Client: The target is an 8-oxo-dGTP diphosphatase from Bacillota: MDRSEKTVLTNMCMIYDDDGNVLVQDRRDSDWGGITFPGGHVEKGESFTDAVIREVYEETGLTIEIPQICGLKQWPEDDGSRYIVLFYKTSHFAGELKSSEEGEVYWTKLSRLKELPLARGMELMLRVFLEDEVSEYYIYEEDGEWKHVLK

The starting minibinder is: GELFLSDEGREEMDRKLREADEEYREKMAELDEQLEELAKKYKEKMAKTDDEKKQEAIRIKYRPKFRAQGKEFTEVAREHQEEKEEILEEAQ

Folding the sequences together gives this model.
Amino acid sequence: MDRSEKTVLTNMCMIYDDDGNVLVQDRRDSDWGGITFPGGHVEKGESFTDAVIREVYEETGLTIEIPQICGLKQWPEDDGSRYIVLFYKTSHFAGELKSSEEGEVYWTKLSRLKELPLARGMELMLRVFLEDEVSEYYIYEEDGEWKHVLK
Amino acid sequence: GELFLSDEGREEMDRKLREADEEYREKMAELDEQLEELAKKYKEKMAKTDDEKKQEAIRIKYRPKFRAQGKEFTEVAREHQEEKEEILEEAQ
């Protein structure tokens, strides 16, 4: 039995400090727009760790270290591929903050993040980032309805 | 060579660092109060409707306001780091 499947691999990184601040991105994408974390695609053949470090640098100007995987989000796309977002977090960063064409980046309070105009799905993704017992945000279709489950 | 601070020089550096941290915390607390007020207004507007189109219009209206407030957080943090670097350089 062939168990391979077509996938789209992406990432998101929560960058935080010891003062309760978190770095967010206000994405300009019309289909995904709103407050989220920096991230993007894993390139073909690229290490997952290298990908998140590269994407953070490209979108924020910051160089991060020791990004730790803390969970994931995944769902099926219309073309049969499985879309996967790998979730990382780190408090180790350096450099000068710089926004990109993807959207403006800025610091805000982690404790108030759920009260901001979050990007679609970000509220549930935050539970994966913040709750140690939650590791997956799974979306699937059942009887013509899309279901959203945390695991 | 490497910097050797007198007791008086170290005390002055520590005092300046403490003052910088205190000013930073005061500014951040004020900005957090502003963020709280903005978030409260946003939540109140969102709670008044279940219509997805109206909710999206509210999100579009408020995103620039949150960006502007976040730029203030970001600038205060940058200024704080820059001031601490200057204090450390002056102590050398």

Where do they meet?

Consultant: The binder's first helix lies against target R112 and E115. Its second runs past target P117, D26, E104 and W107. All structures and binding effects here come from calculation, not experiment.

Client: Binder L35 packs on target K109 and R112, E36 forms a salt bridge with R112, and F66 rests on L116 and P117. Does a design with L35Y, E36D and F66I gain or lose affinity?

Consultant: It loses much of its predicted affinity. Y35 hydrogen-bonds to target T108 but leaves K109, D36 keeps the bridge without the packing, and I66 keeps its neighbours. No single mutation can be blamed.

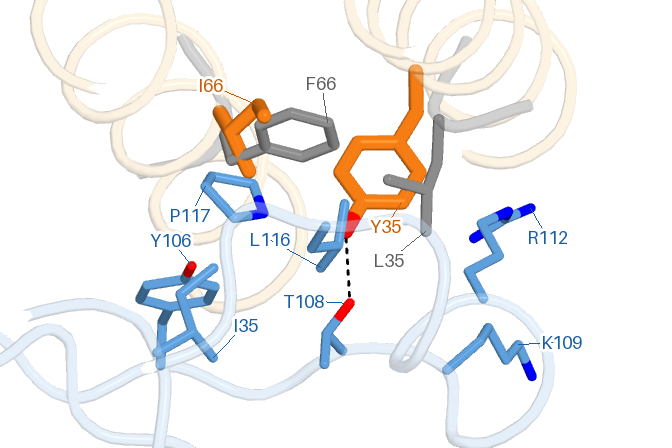
L35Y and F66I near target K109, R112 and P117, with old side chains gray, new ones orange and target residues blue. Here and below, any dashes link polar atoms that lie close in one sampled model; some don't hold up in repeat predictions, and the text doesn't count them.

Client: Binder R59 leans on target P117. Is R59E positive, negative or null for affinity?

Consultant: Null, the prediction says. E59 only grazes P117, so neither that contact nor the positive charge seems essential.

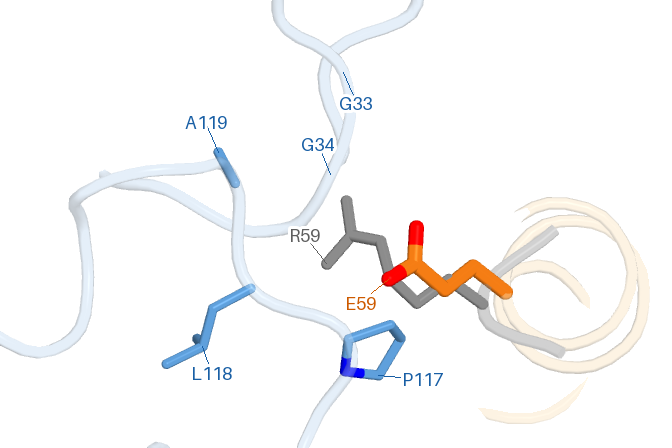
R59E near target G33, G34 and P117.

Client: Is binding worse or better with L35Q alone, replacing the leucine against target K109 and R112?

Consultant: Worse, as modelled. Q35 hydrogen-bonds to target T108 and R112 but gives up K109. Leucine probably suits the hydrocarbon stems of these long side chains better than a polar amide does.

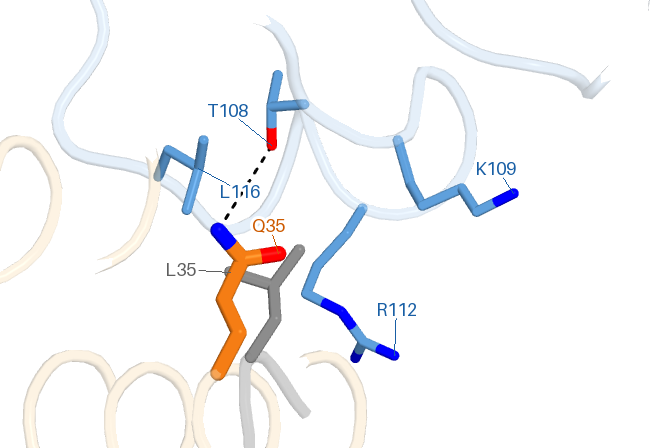
L35Q near target T108, K109 and R112.

Client: Binder Y42 touches target E115, L116 and P117, R59 touches P117, and T74 packs on W107 and hydrogen-bonds to its backbone. Is binding lower or higher after Y42M, R59M and T74W?

Consultant: It is predicted to be lower. Both methionines touch only P117, and W74 packs on W107 without the hydrogen bond. The lost ring coverage or the lost bond could be responsible.

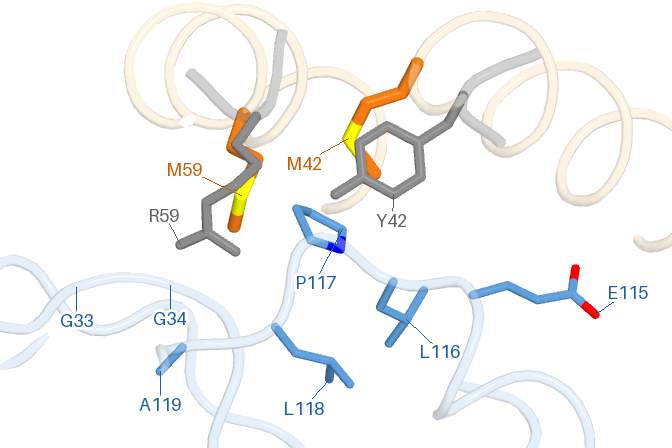
Y42M and R59M near target E115, L116 and P117.

Client: Binder E36 pairs with target R112. R63 bridges to D26, bonds to the R27 backbone and packs on G33, G34 and P117. R67 bridges to D26 and E104 and touches Y106. What do E36S, R63K and R67Q do to affinity?

Consultant: Computed affinity drops. S36 and Q67 trade salt bridges for hydrogen bonds, to R112 and D26 respectively. K63 holds D26 and R27 but leaves the glycines and proline. Weaker charge pairing and packing may both contribute.

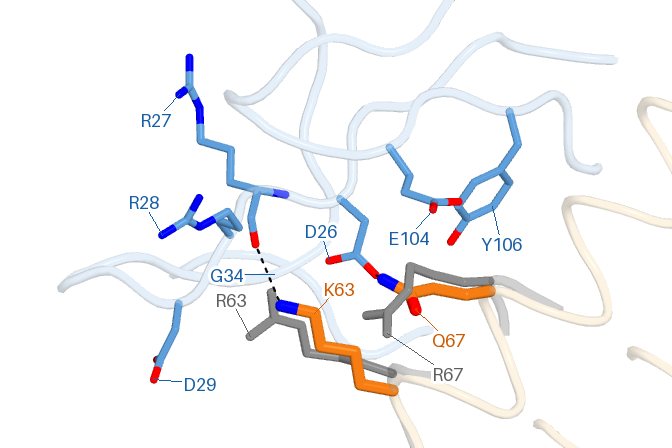
R63K and R67Q near target D26, R27 and E104.

Client: How do you rate R63Q alone, given the arginine's links to target D26, R27 and the patch around P117?

Consultant: Strongly negative, by prediction. Q63 retains only P117. A shorter, neutral side chain apparently cannot replace arginine's combination of reach and charge.

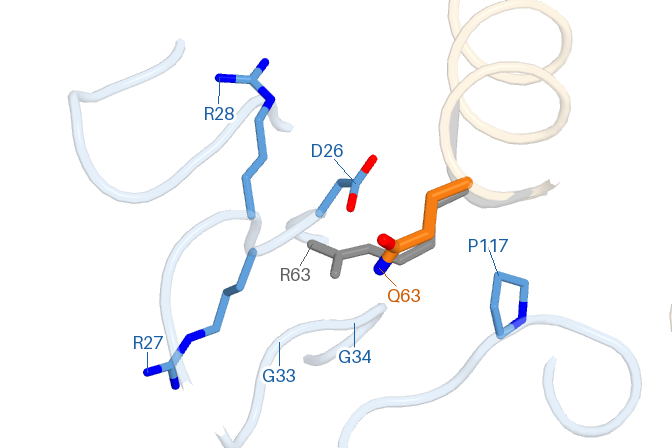
R63Q near target D26, R27 and P117.

Client: Is binding worse or better with R63N at that same position facing target D26?

Consultant: Far worse in the model. N63 scarcely reaches P117, and binder R67 loses its bridge to target E104, suggesting that R63 also supports its neighbour.

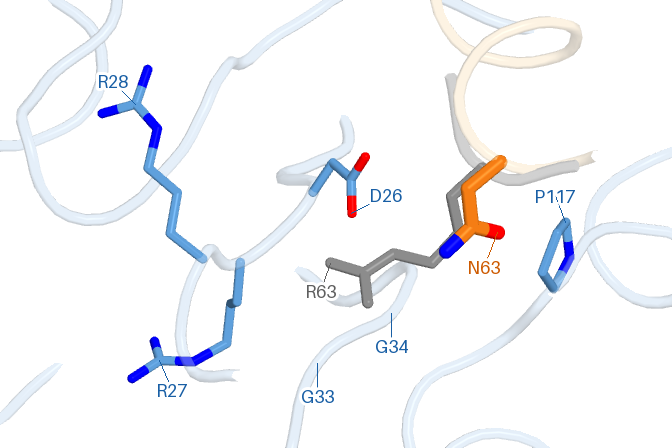
R63N near target D26, G34 and P117.

Client: Binder D32 and E36 both pair with target R112, and R63 with D26. Is binding lower or higher after D32P, E36R and R63M?

Consultant: Much lower, by calculation, with no reliable bound arrangement to inspect. Proline may disturb the helix, and the original charge pairs are removed, but these effects cannot be separated.

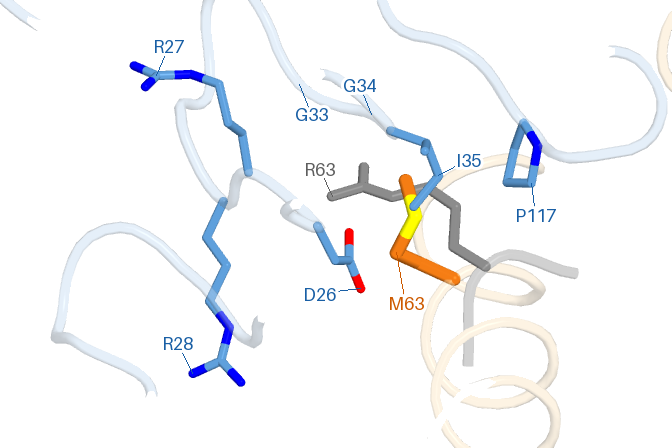
R63M near target D26, R27 and P117.

Client: Does R63V gain or lose affinity, replacing the arginine that spans target D26 and P117?

Consultant: It loses predicted affinity. V63 touches only P117, and binder R67 again lets go of target E104. The missing polar links probably matter, though the contacts do not explain why valine costs less than glutamine or asparagine.

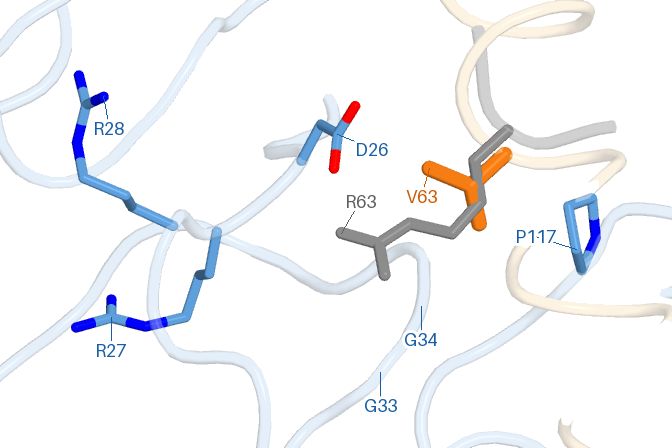
R63V near target D26, G33 and P117.

Client: Binder K43 bridges to target E115, R59 meets P117, and T74 bonds to the W107 backbone. How do you rate K43D, R59Q and T74I?

Consultant: Very negative, as computed, and the placement is too uncertain to describe contacts. Repulsion between D43 and target E115 is one possible cause, and losing threonine's hydroxyl is another.

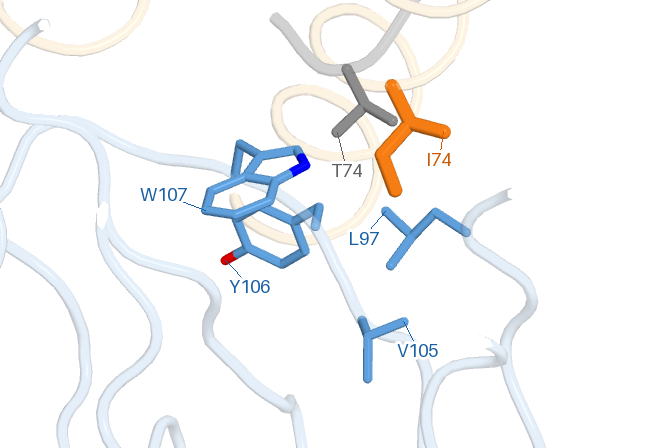
T74I near target L97, Y106 and W107.

Client: Binder Y62 has no persistent contact with the target. Is binding worse or better with Y62F?

Consultant: Neither; it is modelled as about the same. F62 also stays clear, so the hydroxyl seems dispensable. The parent sequence is still the starting one.

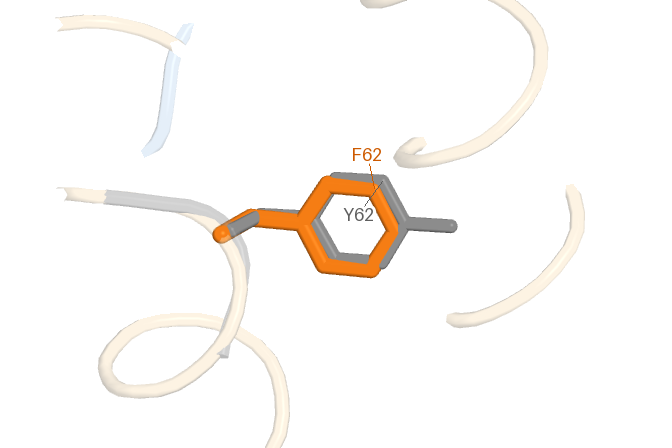
Y62F, with no target residue close enough to draw.

Client: Binder K71 pairs with target E104, while E79 and Q81 make no lasting contact. Is binding lower or higher after K71R, E79A and Q81R?

Consultant: Higher, by prediction, and all three enter the parent sequence. R71 keeps the E104 bridge, while A79 and R81 have no stable partner, so the contacts leave the gain unexplained. A more positive helix may suit the acidic surface nearby.

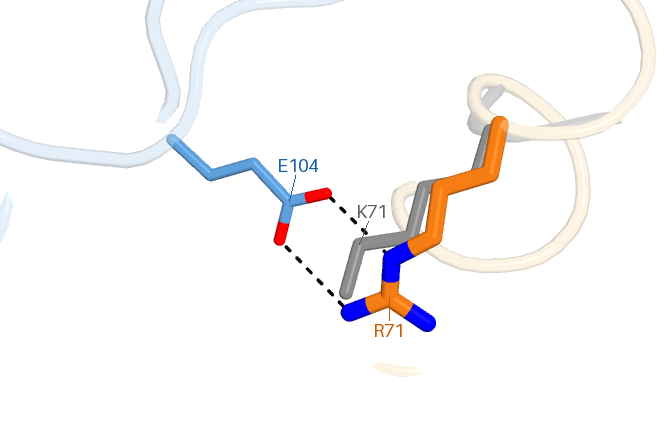
K71R beside target E104.

Client: Binder E36 packs and pairs with target R112. Does E36R gain or lose affinity against this parent sequence?

Consultant: Neither; computed affinity is roughly conserved. R36 still packs on R112 despite their like charges, and binder R59 gains a hydrogen bond to the target G33 backbone. The bridge seems optional or compensated for, but E36 stays.

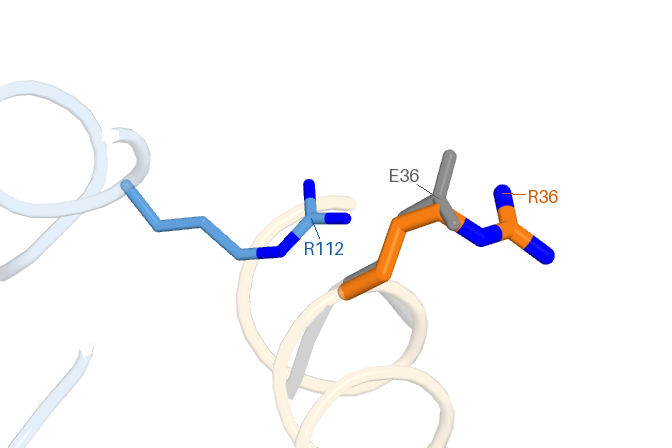
E36R beside target R112.

Client: Binder T74 packs on target W107 and bonds to its backbone. How do you rate T74I alone?

Consultant: Heavily negative in the prediction. I74 shifts to target L97 and Y106 and loses the hydrogen bond, while binder F73 leaves target K109. Isoleucine branches like threonine but has no hydroxyl, which is probably what this strand's backbone needs.

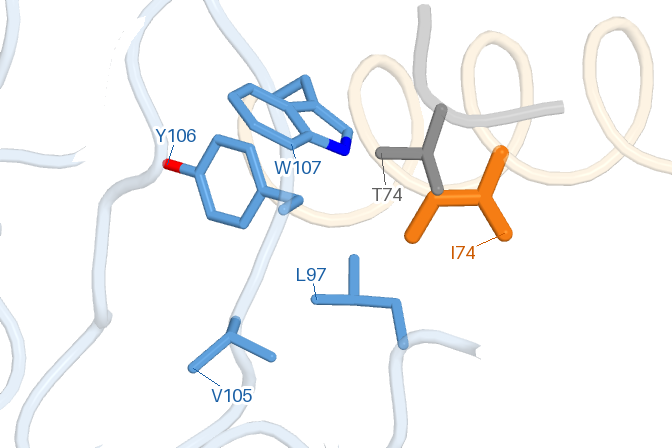
T74I among target L97, V105, Y106 and W107.

Client: Binder A77 has no regular contact with the target. Is binding worse or better with A77V?

Consultant: Better, as modelled, so it joins the parent sequence. V77 packs on target W107, likely covering ring surface that alanine cannot reach. Binder R81 now bridges to target D17 and packs on F93, and R71 packs on E104, although L35 leaves target K109.

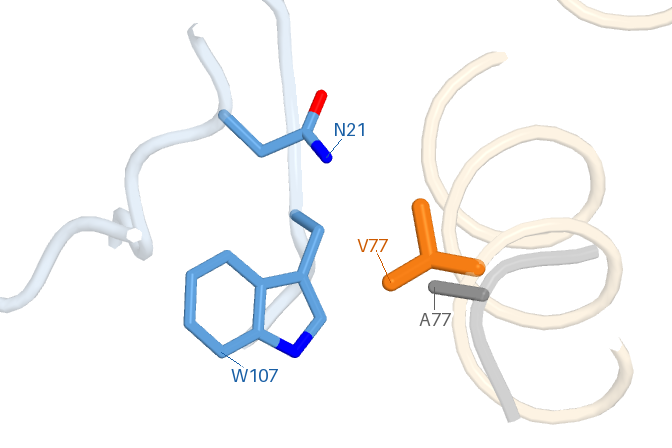
A77V near target N21 and W107.

Client: Binder K41 makes no sustained contact with the target. Is binding lower or higher after K41E?

Consultant: Neither; predicted binding is essentially the same. E41 also stays out of contact, which probably explains the tolerance. K41 is retained.

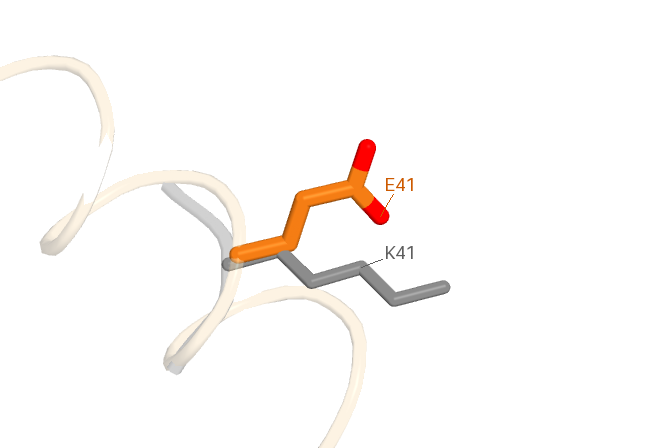
K41E, with no target residue near enough to show.

Client: Which design comes out best?

Consultant: The one carrying K71R, A77V, E79A and Q81R. It is predicted to bind better than the start, with a confidently modelled interface: GELFLSDEGREEMDRKLREADEEYREKMAELDEQLEELAKKYKEKMAKTDDEKKQEAIRIKYRPKFRAQGREFTEVVRAHREEKEEILEEAQ

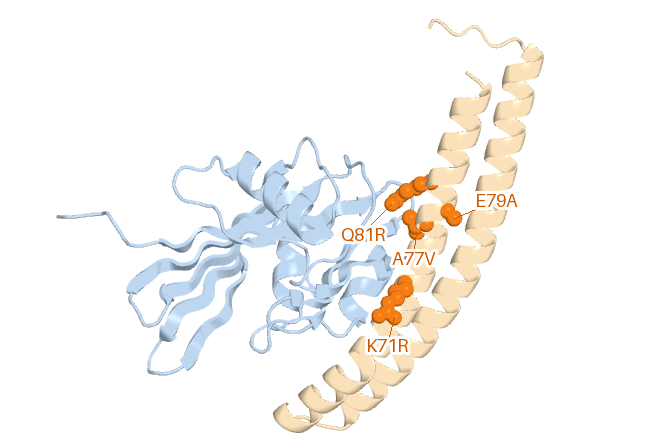
The whole final complex, with the target pale blue, the binder pale orange and mutated side chains as orange spheres.

Client: What does this target want from a binder?

Consultant: The predictions favor arginine at binder position 63, reaching target D26, the R27 backbone and the glycine and proline patch. Around target W107, they favor threonine at 74 for the backbone hydrogen bond and valine at 77 for nonpolar packing. Leucine suits 35, against target R112.

The best design also sets R67, R71 and R81 against the target's acidic D26, E104 and D17, and rests Y42 and F66 on P117 and F73 on W107, though no design tests these individually.

Binder positions 36, 41, 59 and 62 tolerate the single mutations tried. Avoid shorter, neutral residues at 63, isoleucine at 74 and glutamine at 35, where extra hydrogen bonds still come with weaker predicted binding.